Researcher: What surface of the target does this nanobody cover? The target is trigger factor from an unclassified Marinobacter, possibly just one domain of it.

Target sequence: MKVKLKDELTITERVAEAKAKAAEQAREIDHIELTQAEILKLAGELNFEPFLQGVSTNIIRKVFNNQKVEMNLLDLRVVYNPEE

Starting nanobody: EVQLLESGGGLVQAGDSLRLSCAASGRTFSINAVGWFRQAPGKEREFVAAIIYRYSLSYYADSVKGRFTISRDNAKNTVYLQMNSLKPEDTAIYYCAATDSDRASNGDYPEGYDYWGQGTQVTVSS

Backbone model:
């Protein structure tokens, strides 16, 4: 049994929402920083698509190896910085 | 049924910039991803960057991150590789590749791509 709370969005949907809100204000996003939990959530979401499983695996491997993840999503720079 | 044509290669000095183009023709609506690979003499073909059309997702090899940018112009059916701060070790033949299959589970490898361009030479002198 899985309990899903109200207003839970995928990481991609949250990025899309942030992009739309910035555009409403005529502002540009420089980049989006994700926490470890958020970048791993994104990896899990991408893994549902067979073609994106390689991307998902790459993200997980870098997080496990305490490496920075940097990618573009919806034409925005998305970054995970590991803790030192 | 998809044809790819690279352009924009040449001879430049270290620190210079170049922009490569990968123009697609044929059944371009079926393309799911485009990748750039490079091959220096005596070396294996190396992954450089890829753009996955779903969610406009792109990612890079560690050796080019921060210096190279992949982008797409849907109206022109063209994918670009902007190469900044070029180094002699970037010297290679650059190939663009595309896939219309969801079977390719890893776009980091040449086997993930069905269609290939002829290549364009990039030479960076010190």
């Amino acid at each position: 049994m899985k309990v899903k709370l109200k207003d839970e969005l995928t990481i991609t949907e949250r990025v899309a929402e942030a992009k739309a809100k910035a555009a409403e204000q005529a502002r540009e996003i420089d980049h989006i920083e994700l926490t470890q939990a958020e970048i791993l959530k994104l990896a899990g979401e991408l893994n549902f698509e067979p073609f994106l499983q390689g991307v998902s695996t790459n993200i997980i491997r870098k997080v496990f190896n305490n490496q920075k993840v940097e990618m573009n999503l919806l034409d925005l720079r998305v970054v995970y910085n590991p803790e030192e | 049924e998809v044809q790819l044509l690279e352009s924009g290669g040449g001879l430049v000095q270290a620190g210079d910039s170049l922009r490569l183009s990968c123009a697609a023709s044929g059944r371009t609506f079926s393309i799911n991803a485009v990748g750039w690979f490079r091959q220096a003499p005596g070396k294996e073909r190396e992954f450089v960057a890829a753009i996955i059309y779903r969610y406009s997702l792109s990612y890079y090899a560690d050796s080019v991150k921060g210096r190279f940018t992949i982008s797409r112009d849907n109206a022109k059916n063209t994918v670009y590789l902007q190469m900044n701060s070029l180094k002699p070790e970037d010297t290679a033949i650059y190939y663009c590749a595309a896939t219309d299959s969801d079977r390719a589970s890893n776009g980091d490898y040449p086997e993930g791509y069905d269609y290939w361009g002829q290549g364009t030479q990039v030479t960076v002198s010190s």

Modeller: It covers a largely hydrophobic helical patch, including the target's F51, L52 and V55, and the neighbouring strand and loop from E70 to L74. The binder's CDR2 supplies most contacts, while CDR1 and CDR3 approach the helical patch. Numbering is sequential along each chain, not an antibody scheme. All structures and outcomes here are computational predictions, presumably reasonable guesses about binding rather than measured results.

Researcher: What does the first trial, Y55Q with S58Y in CDR2, do?

Modeller: It ranks worse than the start, and the complex cannot be placed reliably. The binder's Y55 packs against the target's T12 and L52, and its S58 hydrogen-bonds to the target's N72. Losing the ring or the small hydroxyl side chain could each be responsible.

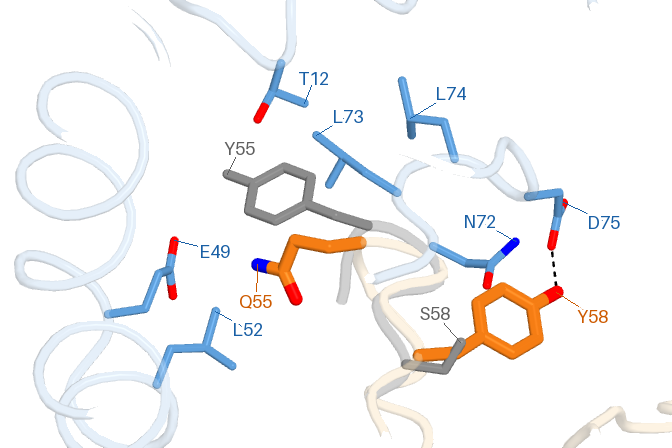
Y55Q and S58Y near the target's T12, L52 and N72, with old side chains gray, new ones orange and target residues blue. Each close-up shows one of several predicted models, with close polar atoms joined by dashes; the text follows the consensus of the predictions, so the two can differ.

Researcher: And S56F in CDR2 with D108A in CDR3?

Modeller: This pair also ranks worse, with an uncertain pose. The binder's S56 rests against the target's L74 and shares a backbone hydrogen bond with it, while D108 only grazes the target's N58. Phenylalanine may crowd that backbone pairing, though the substitutions cannot be separated.

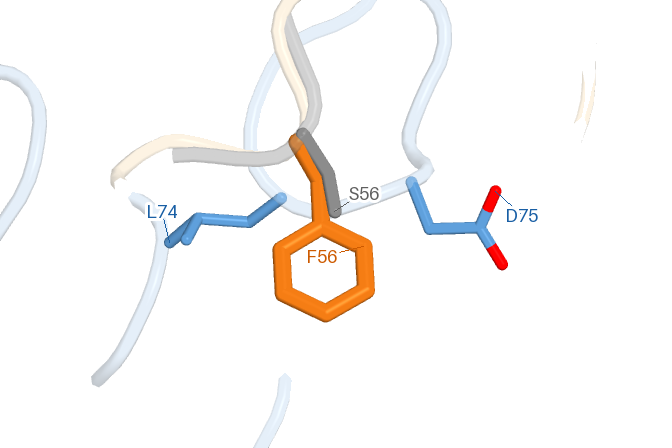
S56F beside the target's L74 and D75.

Researcher: What about L57P, in CDR2?

Modeller: It ranks far worse. The binder's L57 nestles among the target's L46, V55, M71 and L73. Proline gives no dependable pose, perhaps because it fills less of this hydrophobic pocket and constrains the backbone.

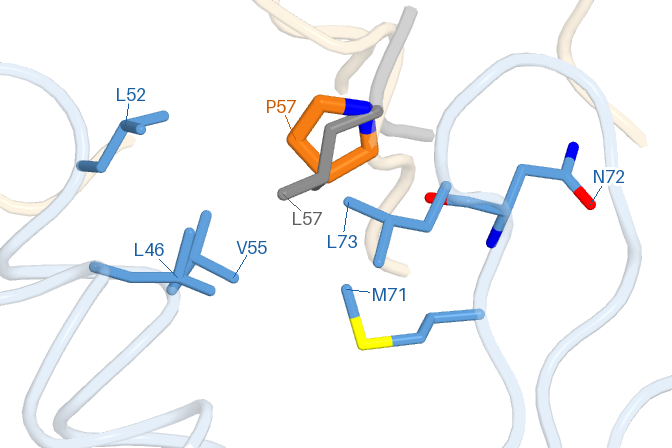
L57P among the target's L46, V55, M71 and L73.

Researcher: And L57R?

Modeller: Again the design ranks far worse and has no reliable placement. Arginine would bring a charge among nonpolar side chains, where burying it is probably costly.

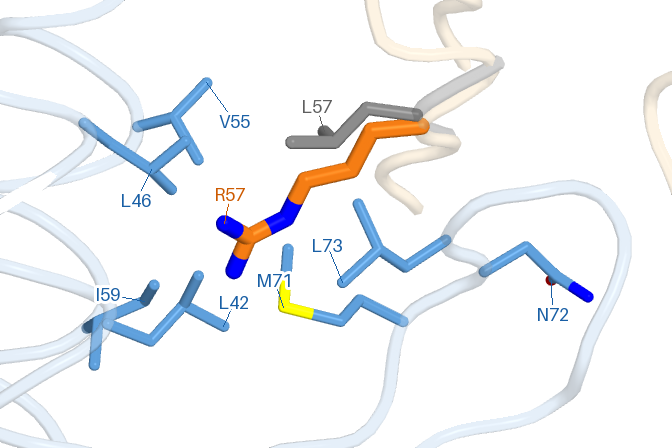
L57R, laid onto the earlier design's pose, near the target's L46, V55 and L73.

Researcher: How does L57Y fare?

Modeller: Tyrosine ranks far worse too, leaving the pose unresolved. Its rigid ring and hydroxyl may not fit. Together, these variants suggest that the pocket selects for leucine's shape as well as its hydrophobicity.

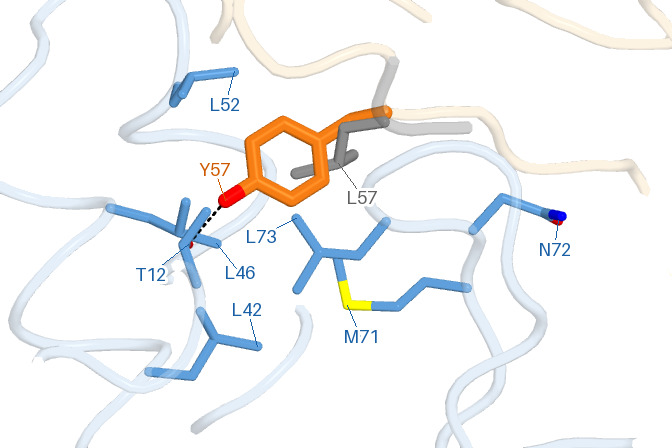
L57Y near the target's L46, M71 and L73.

Researcher: What happens with S101V in CDR3?

Modeller: The ranking is essentially unchanged. Serine and valine both merely brush the target's F51, so the added hydrophobic surface seems to find little to cover. The starting sequence remains the working design.

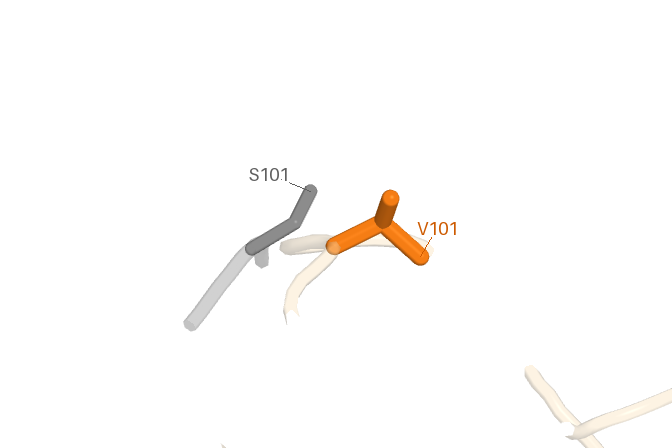
S101V, with no target residue close enough to draw.

Researcher: And S56T in CDR2 with S105L in CDR3?

Modeller: That ranks better, and both enter the working design. The binder's S105 only skims the helix, whereas L105 packs against the target's F51 and makes backbone hydrogen bonds with F51 and G54. T56 trades its contacts with the target's L74 for packing against D75, and the binder's Y55 gains the target's L46 and L73. Leucine against an aromatic ring is a plausible benefit, but neither substitution is isolated.

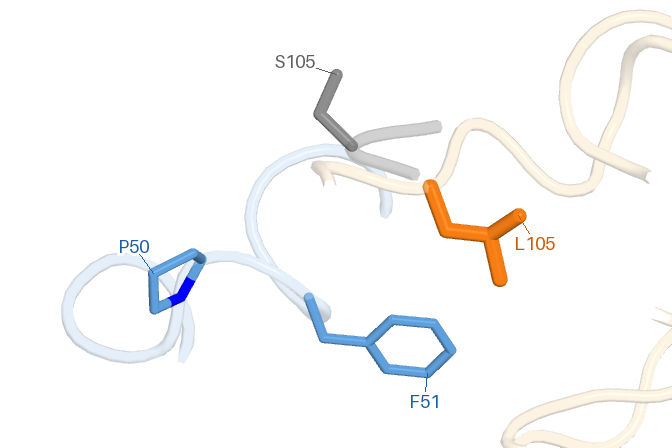
S105L beside the target's P50 and F51.

Researcher: What does S101I do on that background?

Modeller: It ranks worse. Serine's marginal touch on the target's F51 gives way to no stable contact. Elsewhere, the binder's N32 loses F51 and its Y55 loses the target's L46 and E49, so the cost may be indirect.

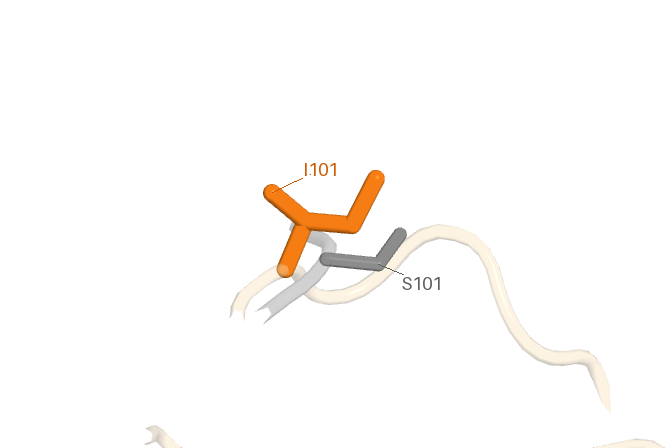
S101I, with the old binder laid onto the new pose and no target residue near enough to draw.

Researcher: What about D102S and N106Y, both in CDR3?

Modeller: Together they rank worse. Position 102 stays peripheral, while Y106 packs against the target's G54, which asparagine hardly reaches. However, the binder's N32 loses the target's F51, and its Y55 loses E49 and L73. The new contact may not repay those losses.

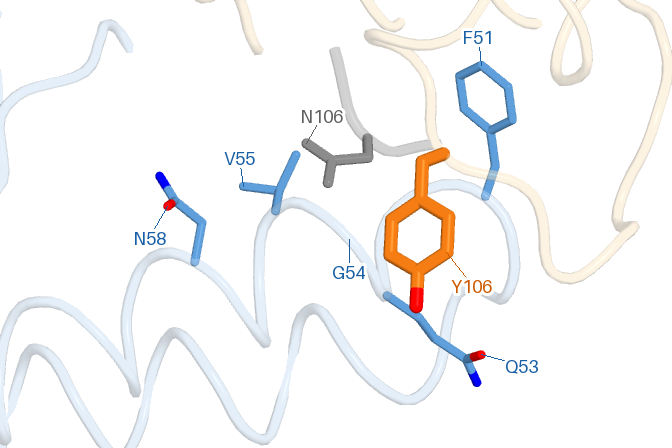
N106Y near the target's Q53, G54 and N58.

Researcher: And Y59W, in CDR2?

Modeller: This ranks far better and joins the working design. Tyrosine only grazes the target's V55, E70 and M71, but tryptophan packs against V55 and M71. The binder's L57 shifts its contact from the target's V55 to L52. The larger ring seems to cover hydrophobic surface that tyrosine leaves exposed.

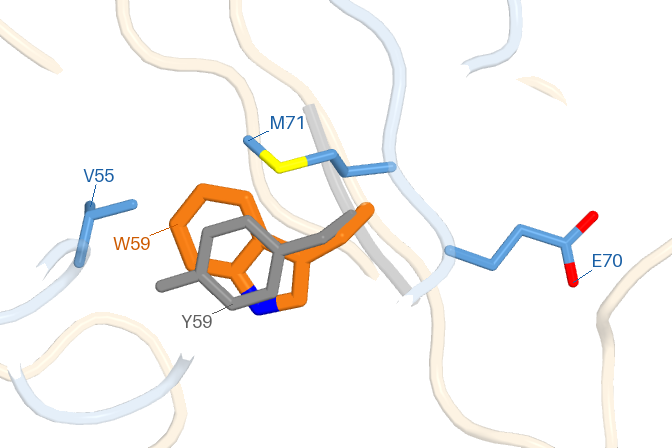
Y59W beside the target's V55, E70 and M71.

Researcher: How do Y55R and S101K fare?

Modeller: They rank far worse. In the working design, the binder's Y55 lies against the target's T12, L46, E49, L52 and L73, and hydrogen-bonds to E49. Arginine forms a salt bridge with E49 and keeps the backbone bond to L74, but of the packing only L73 remains. K101 has no lasting contact, and the binder's L105 loses the target's F51. Charge pairing may be a poor exchange for broad packing, though lysine could share the blame.

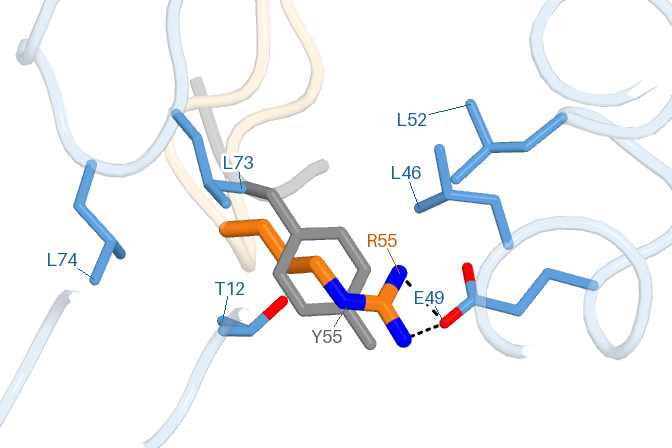
Y55R among the target's T12, L46, E49, L52 and L73.

Researcher: What about A33W in CDR1?

Modeller: It ranks far worse, without a trustworthy pose. The binder's alanine already sits against the target's F51, so there is probably no room for tryptophan.

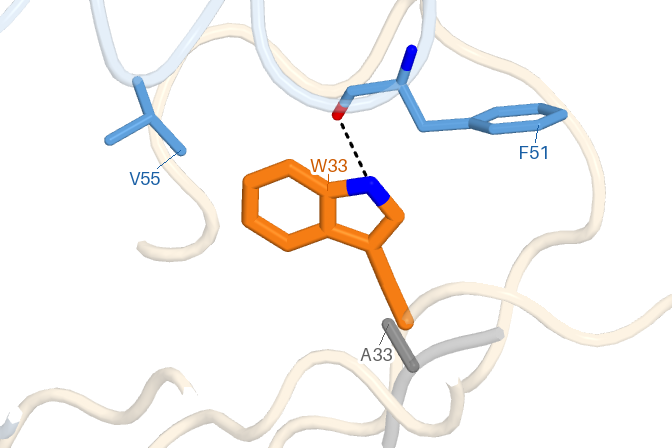
A33W near the target's F51 and V55.

Researcher: And S58L with the CDR3 substitution A104Y?

Modeller: The result ranks far worse. The binder's L58 keeps the backbone bond to the target's N72 but replaces serine's side-chain hydrogen bond with packing. Y104 rests on the target's Q53, which alanine scarcely touches, yet the binder's Y55 loses L46 and L73. Either substitution could be at fault.

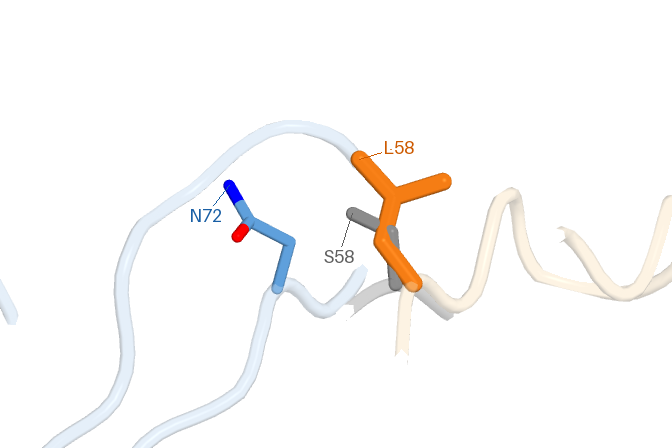
S58L beside the target's N72.

Researcher: What do A33V and S58M do?

Modeller: They too rank far worse. Valine retains alanine's contact with the target's F51, although the binder's neighbouring N32 loses it. Methionine lies against the target's N72 without serine's side-chain bond, and the binder's Y55 again loses L46 and L73. The pairing leaves the cause open.

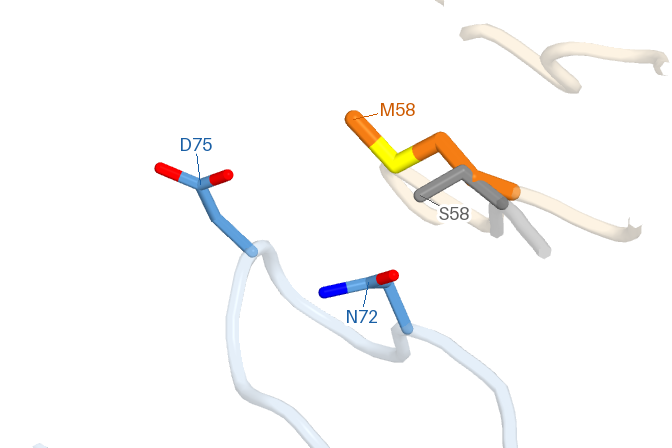
S58M near the target's N72 and D75.

Researcher: And S101Y with R103T, in CDR3?

Modeller: That trial ranks far worse. Y101 now packs against the target's F51, while T103 gives up arginine's faint contact with P50 and F51. The binder's N32 loses F51, and its Y55 loses L46 and E49. Reaching F51 from here may displace more useful contacts.

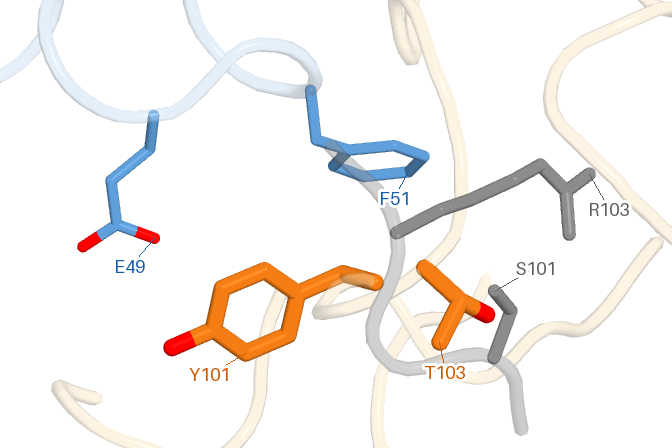
S101Y and R103T near the target's E49 and F51, with the old binder laid onto the new pose.

Researcher: What about S101I with L105T?

Modeller: It ranks far worse. I101 stays marginal, and T105 makes backbone bonds to the target's F51, G54 and V55 but lacks leucine's packing on F51. The binder's A33 and T99 also lose F51. Leucine's hydrophobic side chain probably matters, although S101I alone is already unfavorable in an earlier trial.

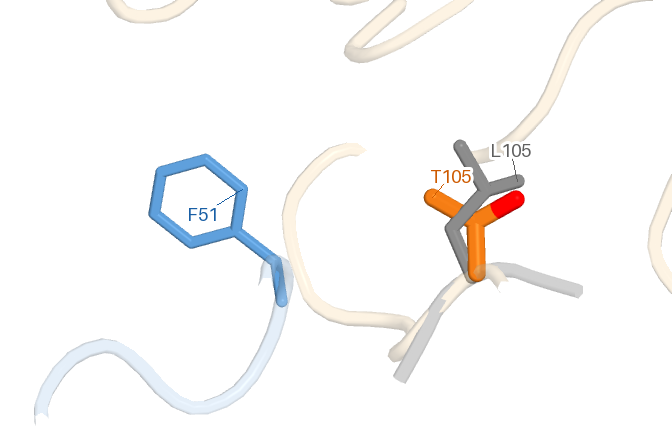
L105T beside the target's F51.

Researcher: How does S58H fare alone?

Modeller: Histidine ranks far worse. It keeps the backbone bond to the target's N72 and packs against it, but the side-chain bond disappears, as does the contact between the binder's Y55 and the target's L73. With leucine and methionine, this suggests a position suited to serine's small size and hydroxyl.

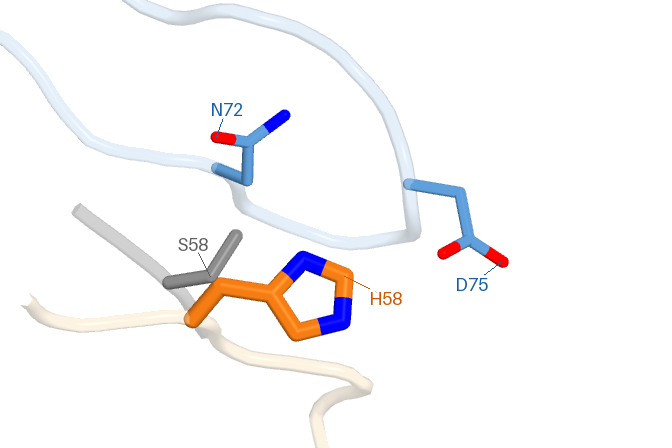
S58H near the target's N72 and D75.

Researcher: And Y55S alone?

Modeller: It ranks far worse, and the pose moves. Serine retains only the backbone bond to the target's L74. The binder's R54 loses its salt bridge with the target's E49, and its N32 and L105 stop packing on F51. Tyrosine appears to position the whole interface.

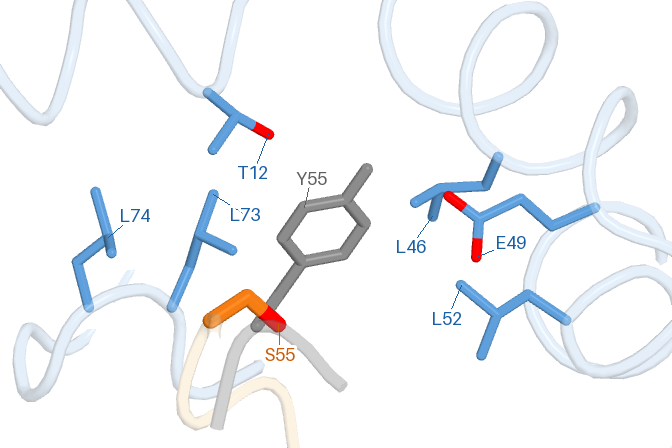
Y55S among the target's T12, L46, E49, L52 and L73.

Researcher: What about D102S with G112D, in CDR3?

Modeller: The pair ranks better and is carried forward. Position 102 still only brushes the target's F51, and position 112 has no steady contact before or after, so direct contacts do not explain the gain. Elsewhere, the binder's L105 adds a backbone bond to the target's V55 and its N106 hydrogen-bonds to the target's N58, while A33 and T99 lose F51. CDR3 may settle differently, but neither substitution earns the credit alone.

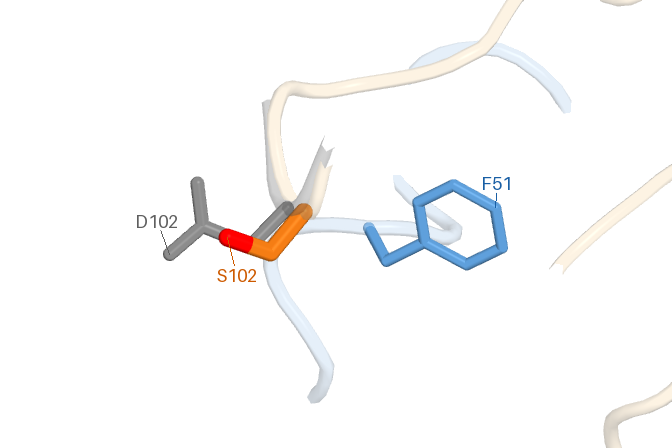
D102S near the target's F51.

Researcher: Which design is best overall?

Modeller: The one carrying S56T, Y59W, D102S, S105L and G112D. It ranks far better than the start, and its predicted interface is confident.

Final sequence: EVQLLESGGGLVQAGDSLRLSCAASGRTFSINAVGWFRQAPGKEREFVAAIIYRYTLSWYADSVKGRFTISRDNAKNTVYLQMNSLKPEDTAIYYCAATDSSRALNGDYPEDYDYWGQGTQVTVSS

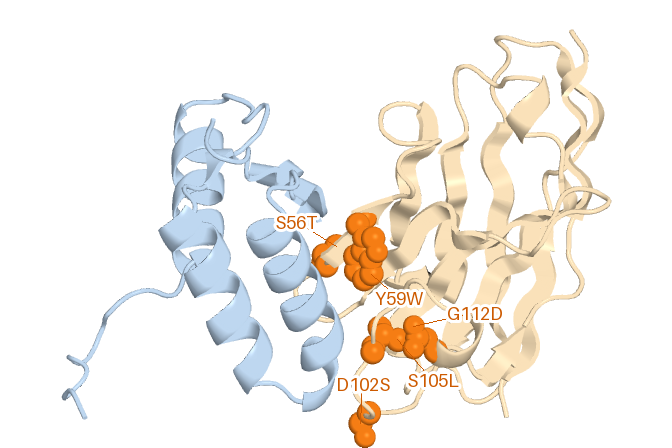
The final complex, with the target pale blue, the binder pale orange and side chains differing from the start as orange spheres.

Researcher: So what does this target want from a binder?

Modeller: The predictions favor a CDR2 that pairs its backbone with the target's N72 and L74 while covering the adjacent hydrophobic surface. On the binder, that means tyrosine at 55 for broad packing, leucine at 57 for the pocket, serine at 58 to hydrogen-bond with N72, and tryptophan at 59 over the target's V55. The binder's R54 pairs with the target's E49, while I52, N32 and L105 surround the target's F51.

They disfavor replacing the binder's Y55 or L57, enlarging A33 or S58, and adding bulk beyond valine at 101. A new contact tends not to pay when it comes with a loss of Y55's packing or of the cover over the target's F51.